Q: A histidine on a loop, beside a helix lined with acidic side chains, marks this site on a bacterial DUF3240 domain-containing protein. The target sequence is: MSTEQLLVLIAQNDIKDDIVDTLIELEFLSGFSLGNICGFSREHSHFNIKEQVEGYREFCKFEIMHPAAQQAALLTALALVCKHNPCRYWIMPIYQNGTLS

The starting binder, a helical miniprotein of 92 residues, is: GMTRLEIARVRIAVRLEMDAILDMLAASGLSPEEKRRLLEELAAEAIERLVAYAREKAPGISEEEARAAVEAWVEESRRVYSPYIREVLSSN

Predicted complex (target, then binder):
């Protein structure tokens, strides 16, 4: 098992930049990846008209590798930025990580 | 201008100031009218602290440039916090 783990955070696009600000300020992170996704939600009341018709909502997905020892610090920082915009997250173990060259 | 890290630091500080103001007002027991008035007063005071902070973290930026950035980010923060602001200002 690697000493690093992967936090996946699914966030509304309106707080994307705030999450990025938070992550780049955390010195223990070597980096993160960010992508656009579409997701289904059973609670459609917050969807715009296009989303309500199509049944999908656009989100951004962050994938954040971090040392397991820093999980609490990472979650604390993300909780502050997500305080009024709740975000789903999960943490997965990393079996092995490295750089190929 | 400001580096991306300097921008992140100042934008985080803006968010923290707004969050602290709103949390204090939410716990205050003040009337909605008193909360609205105090919010504007506290936000104006926070802007002055944030401008000073921005110039400390990015010493090459002018006061005019710092103020423009801080004011824009406070306005952005108001939009992001809009549901919470409405909740706080509609209760005692």
């Amino acid at each position: 098992m690697s000493t690093e783990q992967l936090l996946v955070l699914i966030a509304q696009n309106d707080i994307k930049d705030d999450i990025v600000d938070t992550l780049i300020e955390l010195e223990f992170l070597s980096g993160f990846s960010l992508g656009n996704i579409c997701g289904f939600s059973r609670e459609h009341s917050h969807f715009n008209i296009k989303e309500q018709v199509e049944g999908y909502r656009e989100f951004c997905k962050f994938e954040i590798m971090h040392p397991a020892a820093q999980q609490a610090a990472l979650l604390t920082a993300l909780a502050l930025v997500c305080k009024h915009n709740p975000c789903r997250y999960w943490i997965m173990p990393i079996y092995q990580n490295g750089t190929l060259s | 201008g400001m580096t991306r890290l300097e921008i992140a630091r100042v934008r985080i500080a803006v968010r923290l100031e707004m969050d602290a103001i709103l949390d204090m007002l939410a716990a205050s027991g003040l009337s909605p009218e008193e909360k609205r008035r105090l919010l504007e007063e506290l936000a104006a005071e926070a802007i002055e602290r944030l401008v000073a902070y921005a110039r400390e973290k990015a010493p090459g930026i002018s006061e005019e440039e710092a103020r423009a950035a801080v004011e824009a980010w406070v306005e952005e923060s108001r939009r992001v916090y809009s549901p919470y602001i409405r909740e706080v200002l509609s209760s005692n």

How do they meet?

A: The binder's first helix lies along target D18, D21, I24 and E25, and its third helix reaches the histidine, target H84. All structures and binding effects here are computed, not measured.

Q: Binder R9, on the first helix, forms a salt bridge with target E25. What does R9L do?

A: Predicted binding is sharply reduced, with no reliable pose. Leucine cannot pair with a carboxylate, which probably explains the loss.

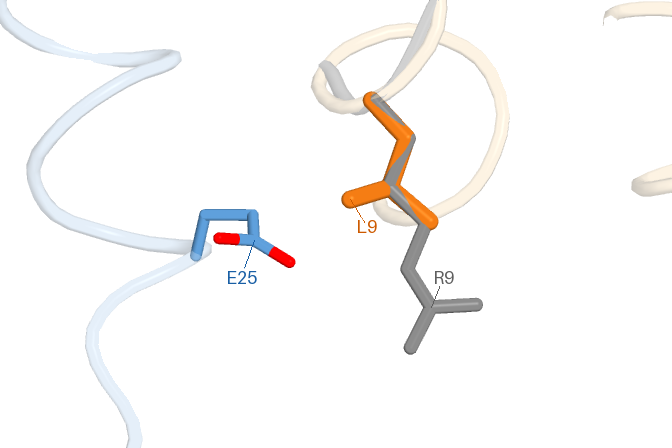
R9L on the earlier pose near target E25, with old side chain gray, new orange and target residues blue. In every panel, a dashed line is a polar contact in that particular model; only those that persist from model to model count as bonds in the text.

Q: Binder L5 rests against target E25, L39 on the second helix has no lasting contact, and Y81 on the third touches target H84. How does L5Y/L39F/Y81F fare?

A: Predicted binding is greatly reduced, and the placement becomes uncertain. No single mutation can be blamed.

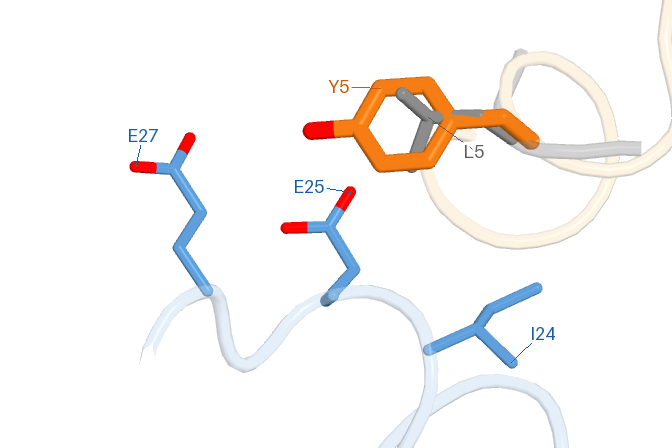
L5Y with target I24, E25 and E27.

Q: What about L5Y/R78E, where third-helix R78 has no regular target partner?

A: Predicted binding is essentially unchanged. Y5 lies against target I24 instead of E25, and E78 stays clear. Tyrosine seems tolerable here, so L5Y alone probably does not explain the previous design. The start remains the running best.

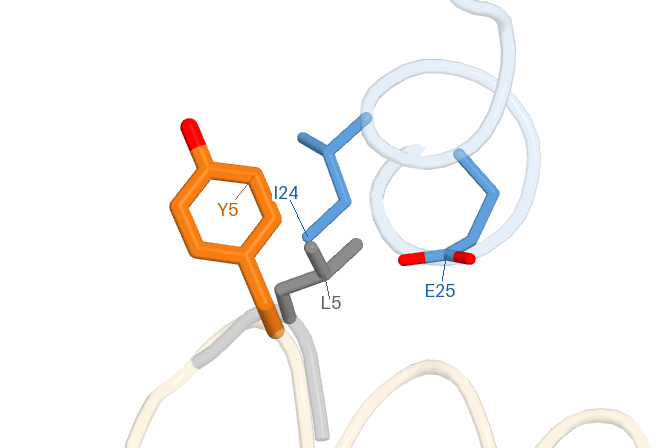
L5Y with target I24 and E25.

Q: First-helix D23 pairs with target K83. What follows from D23E?

A: Predicted binding is reduced. E23 keeps the salt bridge, but binder D19 loses its own to K83 and its hydrogen bond to target H84. The longer side chain may disturb the fit against this loop.

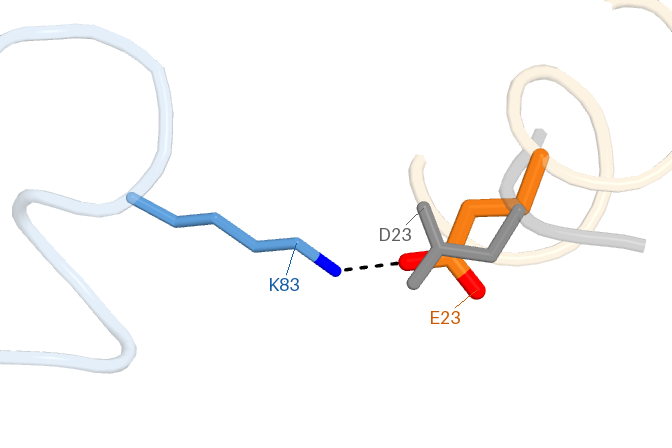
D23E with target K83.

Q: On the first helix, I12 sits against target D21 and E25, while R15 pairs with target D18, hydrogen-bonds to T22 and touches V81. Third-helix Y84 meets target H84. And I12V/R15E/Y84N?

A: This design has much reduced predicted binding and no dependable pose. Glutamate facing target D18 could repel it, though the smaller residues at 12 and 84 may also cost packing.

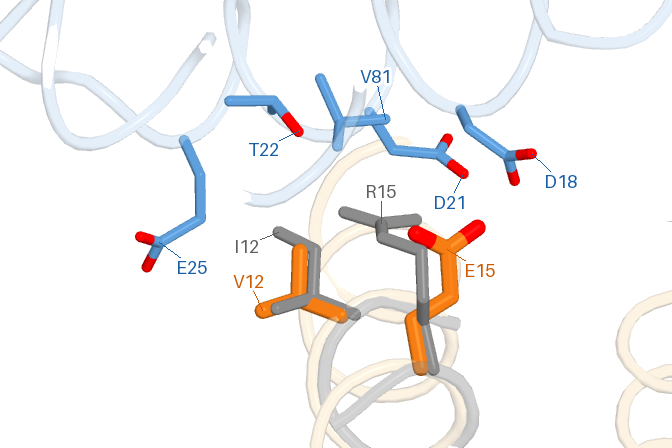
I12V/R15E on the earlier pose, with target D18, D21, T22, E25 and V81.

Q: What happens with R15K, which keeps the charge facing target D18?

A: Predicted binding is reduced. K15 still pairs with D18 and touches target V81, but the T22 hydrogen bond disappears. Binder D19 loses its polar links to the loop, while binder V80 gains contact with target D14. Arginine's broader hydrogen-bonding group apparently offers more than charge.

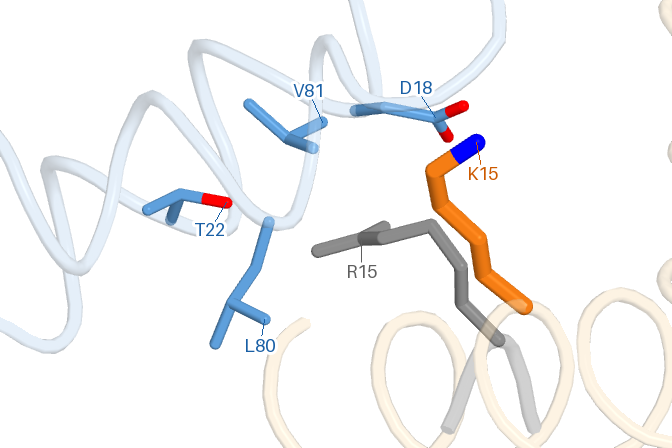
R15K with target D18, T22, L80 and V81.

Q: And R15V, at that same position between target D18, T22 and V81?

A: Here predicted binding is heavily reduced, and no clear pose emerges. Valine lacks both reach and charge, which may be why it fares worse than lysine.

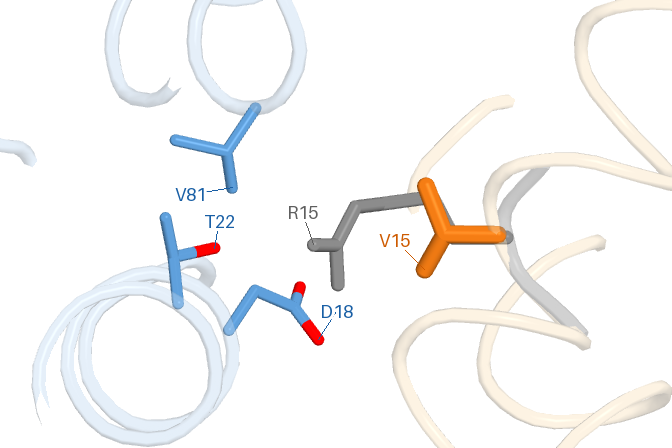
R15V on the earlier pose, with target D18, T22 and V81.

Q: First-helix R4 pairs with target D21 and touches I24. What if it changes along with I12, over target D21 and E25, and Y81, by target H84, in R4M/I12M/Y81T?

A: Predicted binding is strongly reduced, leaving the pose in doubt. Losing R4's charge is a plausible cause, but it cannot be separated from the other changes.

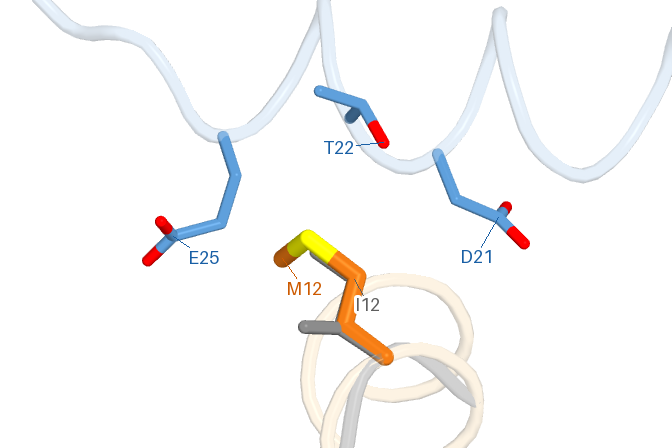
I12M on the earlier pose, with target D21, T22 and E25.

Q: First-helix A8 lies against target D21. How does A8N do?

A: The result is sharply reduced predicted binding, without a trustworthy pose. The helices probably approach too closely here to admit asparagine.

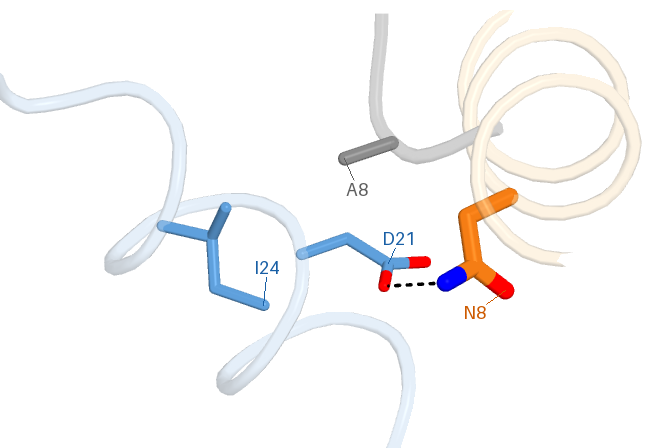
A8N with target D21 and I24.

Q: A43K/Y81F changes a second-helix alanine with no stable target contact and the tyrosine against target H84. What is the effect?

A: Predicted binding is reduced. F81 still touches H84 and K43 finds no partner, so the contacts do not explain it.

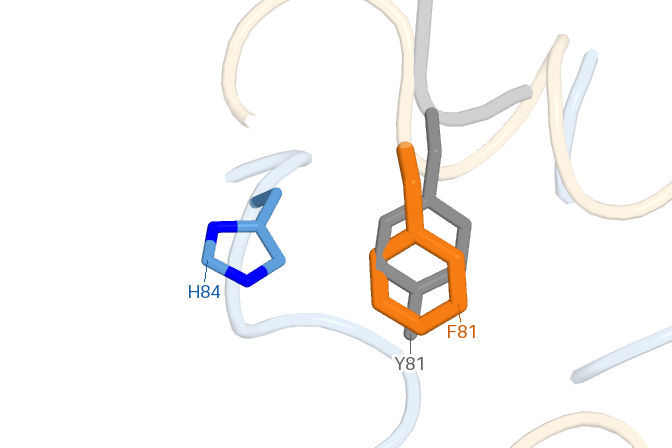
Y81F with target H84.

Q: First-helix D19 pairs with target K83 and hydrogen-bonds to H84. Third-helix E76 sits near target D17 and D18. What does D19V/E76K give?

A: Predicted binding is improved, and this becomes the running best. K76 forms a salt bridge with D17, while V19 only grazes K83. Binder D23 gains a hydrogen bond to H84, and binder R11 loses its bridge to D18. Turning repulsion into attraction at 76 is a likely reason, although neither mutation appears alone.

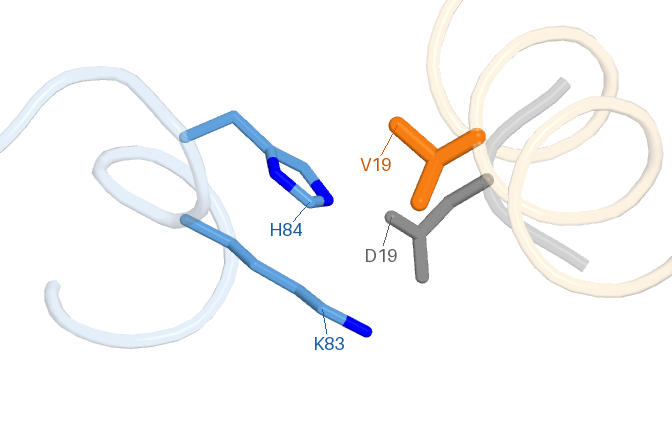
D19V with target K83 and H84.

Q: With K76 paired to target D17, Y81 against target H84 and L39 away from the interface, how does L39F/K76S/Y81N compare?

A: Predicted binding is greatly reduced, and the binder has no convincing placement. Serine gives up the positive charge, but either other mutation could contribute.

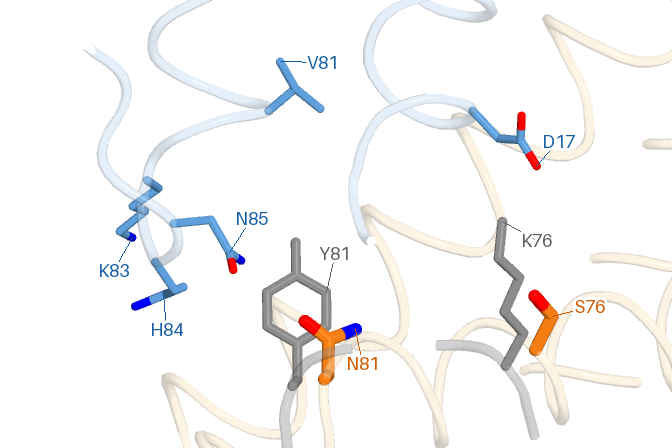
K76S/Y81N with target D17, V81, K83, H84 and N85.

Q: First-helix R11 pairs with target D21, and R15 touches target D18, T22 and V81. What about R11L/R15H?

A: Again predicted binding is much reduced, with an unresolved pose. Removing both arginines probably leaves the acidic helix short of partners, since histidine is shorter and mostly neutral.

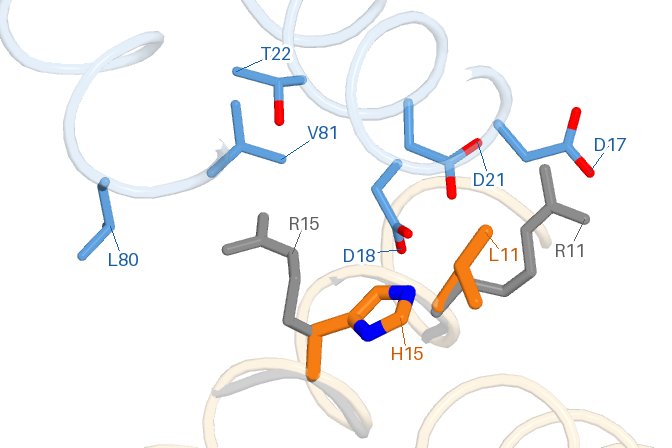
R11L/R15H on the earlier pose, with target D17, D18, D21, T22, L80 and V81.

Q: Third-helix S77 makes no consistent target contact. What comes of S77Q?

A: It brings improved predicted binding and is carried forward. Q77 hydrogen-bonds to target D18, apparently spanning a gap that serine cannot. Binder K76 switches its salt bridge from target D17 to D18 and bonds to the backbone of D14. Binder W73 settles against D17, while R15 stops packing against D18.

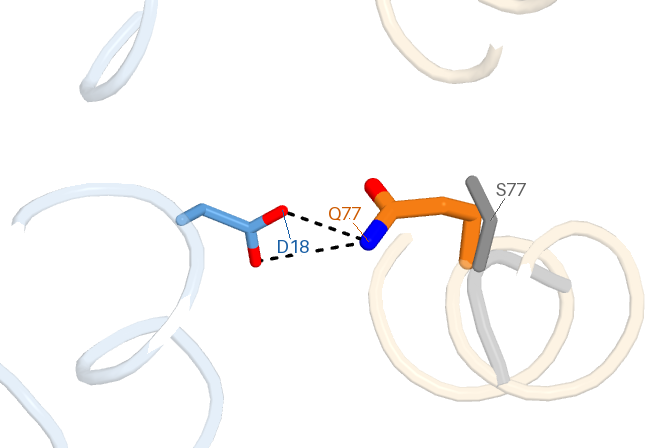
S77Q with target D18.

Q: R15 meets target T22 and V81, Q77 bonds to target D18, and Y84 touches target H84. How does R15Y/Q77R/Y84M fare?

A: Predicted binding is severely reduced, and no pose is credible. Losing R15 fits the earlier pattern, but the roles of the other mutations remain unknown.

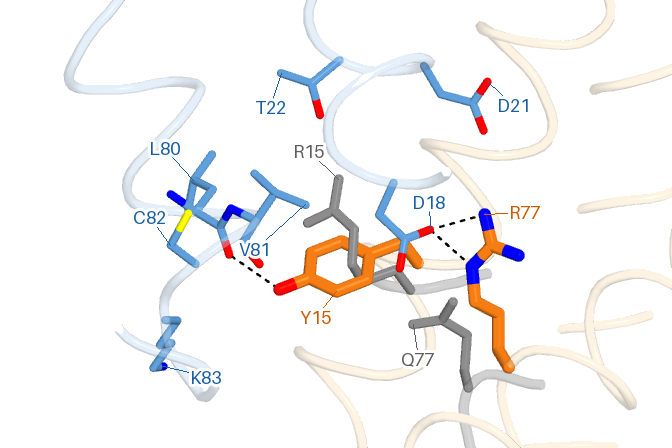
R15Y/Q77R with target D18, D21, T22, L80, V81, C82 and K83.

Q: L5 now only brushes target I24 and E25, second-helix K57 has no lasting contact, and Y81 rests on target H84. What does L5Y/K57E/Y81M do?

A: Predicted binding is improved, making this the running best. Y5 lies against I24, M81 just reaches target N85, and E57 stays clear. Binder A8, R9 and R15 gain packing against target I24, E25 and D18, respectively, while W73 loses its contact with D17 and K76 its backbone bond. The first helix may sit more snugly, but L5Y brought no gain with R78E, so credit belongs to the combination.

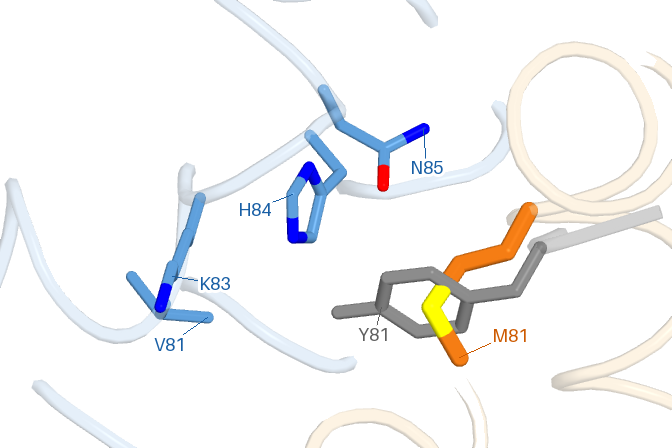
Y81M with target V81, K83, H84 and N85.

Q: R11 lies against target D21 and pairs with it. And R11V?

A: Predicted binding is sharply reduced, with no reliable pose. Short, uncharged valine presumably cannot replace that salt bridge.

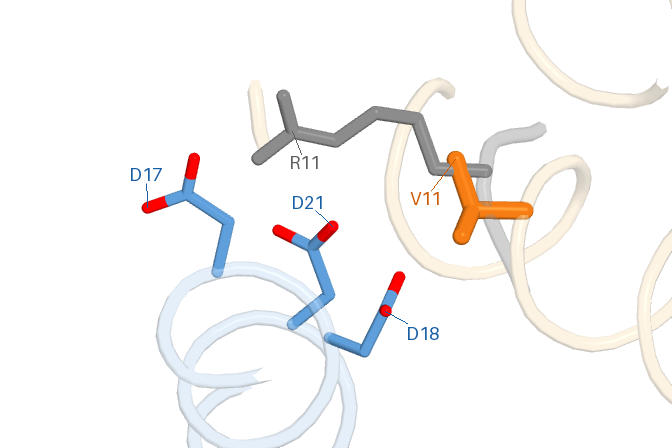
R11V with target D17, D18 and D21.

Q: Which design is best overall?

A: The one carrying L5Y/D19V/K57E/E76K/S77Q/Y81M. Its predicted binding is greatly improved over the start, and its modelled interface is confident. Its sequence is: GMTRYEIARVRIAVRLEMVAILDMLAASGLSPEEKRRLLEELAAEAIERLVAYAREEAPGISEEEARAAVEAWVEKQRRVMSPYIREVLSSN

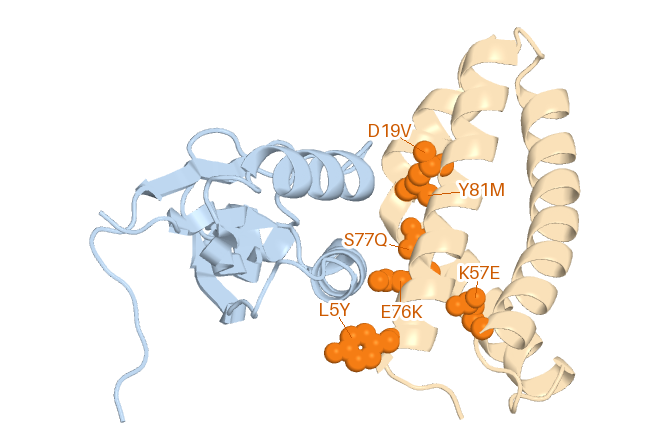
The final complex, with target pale blue, binder pale orange and side chains differing from the start as orange spheres.

Q: What does this target want from a binder?

A: The predictions favor long, positive side chains along its acidic helix: binder R4 and R11 at target D21, R9 by E25, and K76 at D17 and D18. Evidence for R4 and K76 comes only from combined mutations. Position 15 favors arginine even over lysine; in the best design it touches target D18 and hydrogen-bonds to N85 and the backbone of V81 and K83.

They also favor a small alanine at binder position 8, glutamine at 77 reaching target D18, and aspartate over glutamate at 23, facing target K83 and H84. Binder Y5, I12 and Y84 supply packing, though their individual worth is unsettled. The changes to avoid are replacing the interface arginines with uncharged residues, crowding position 8 and, probably, placing acids opposite target D17 and D18.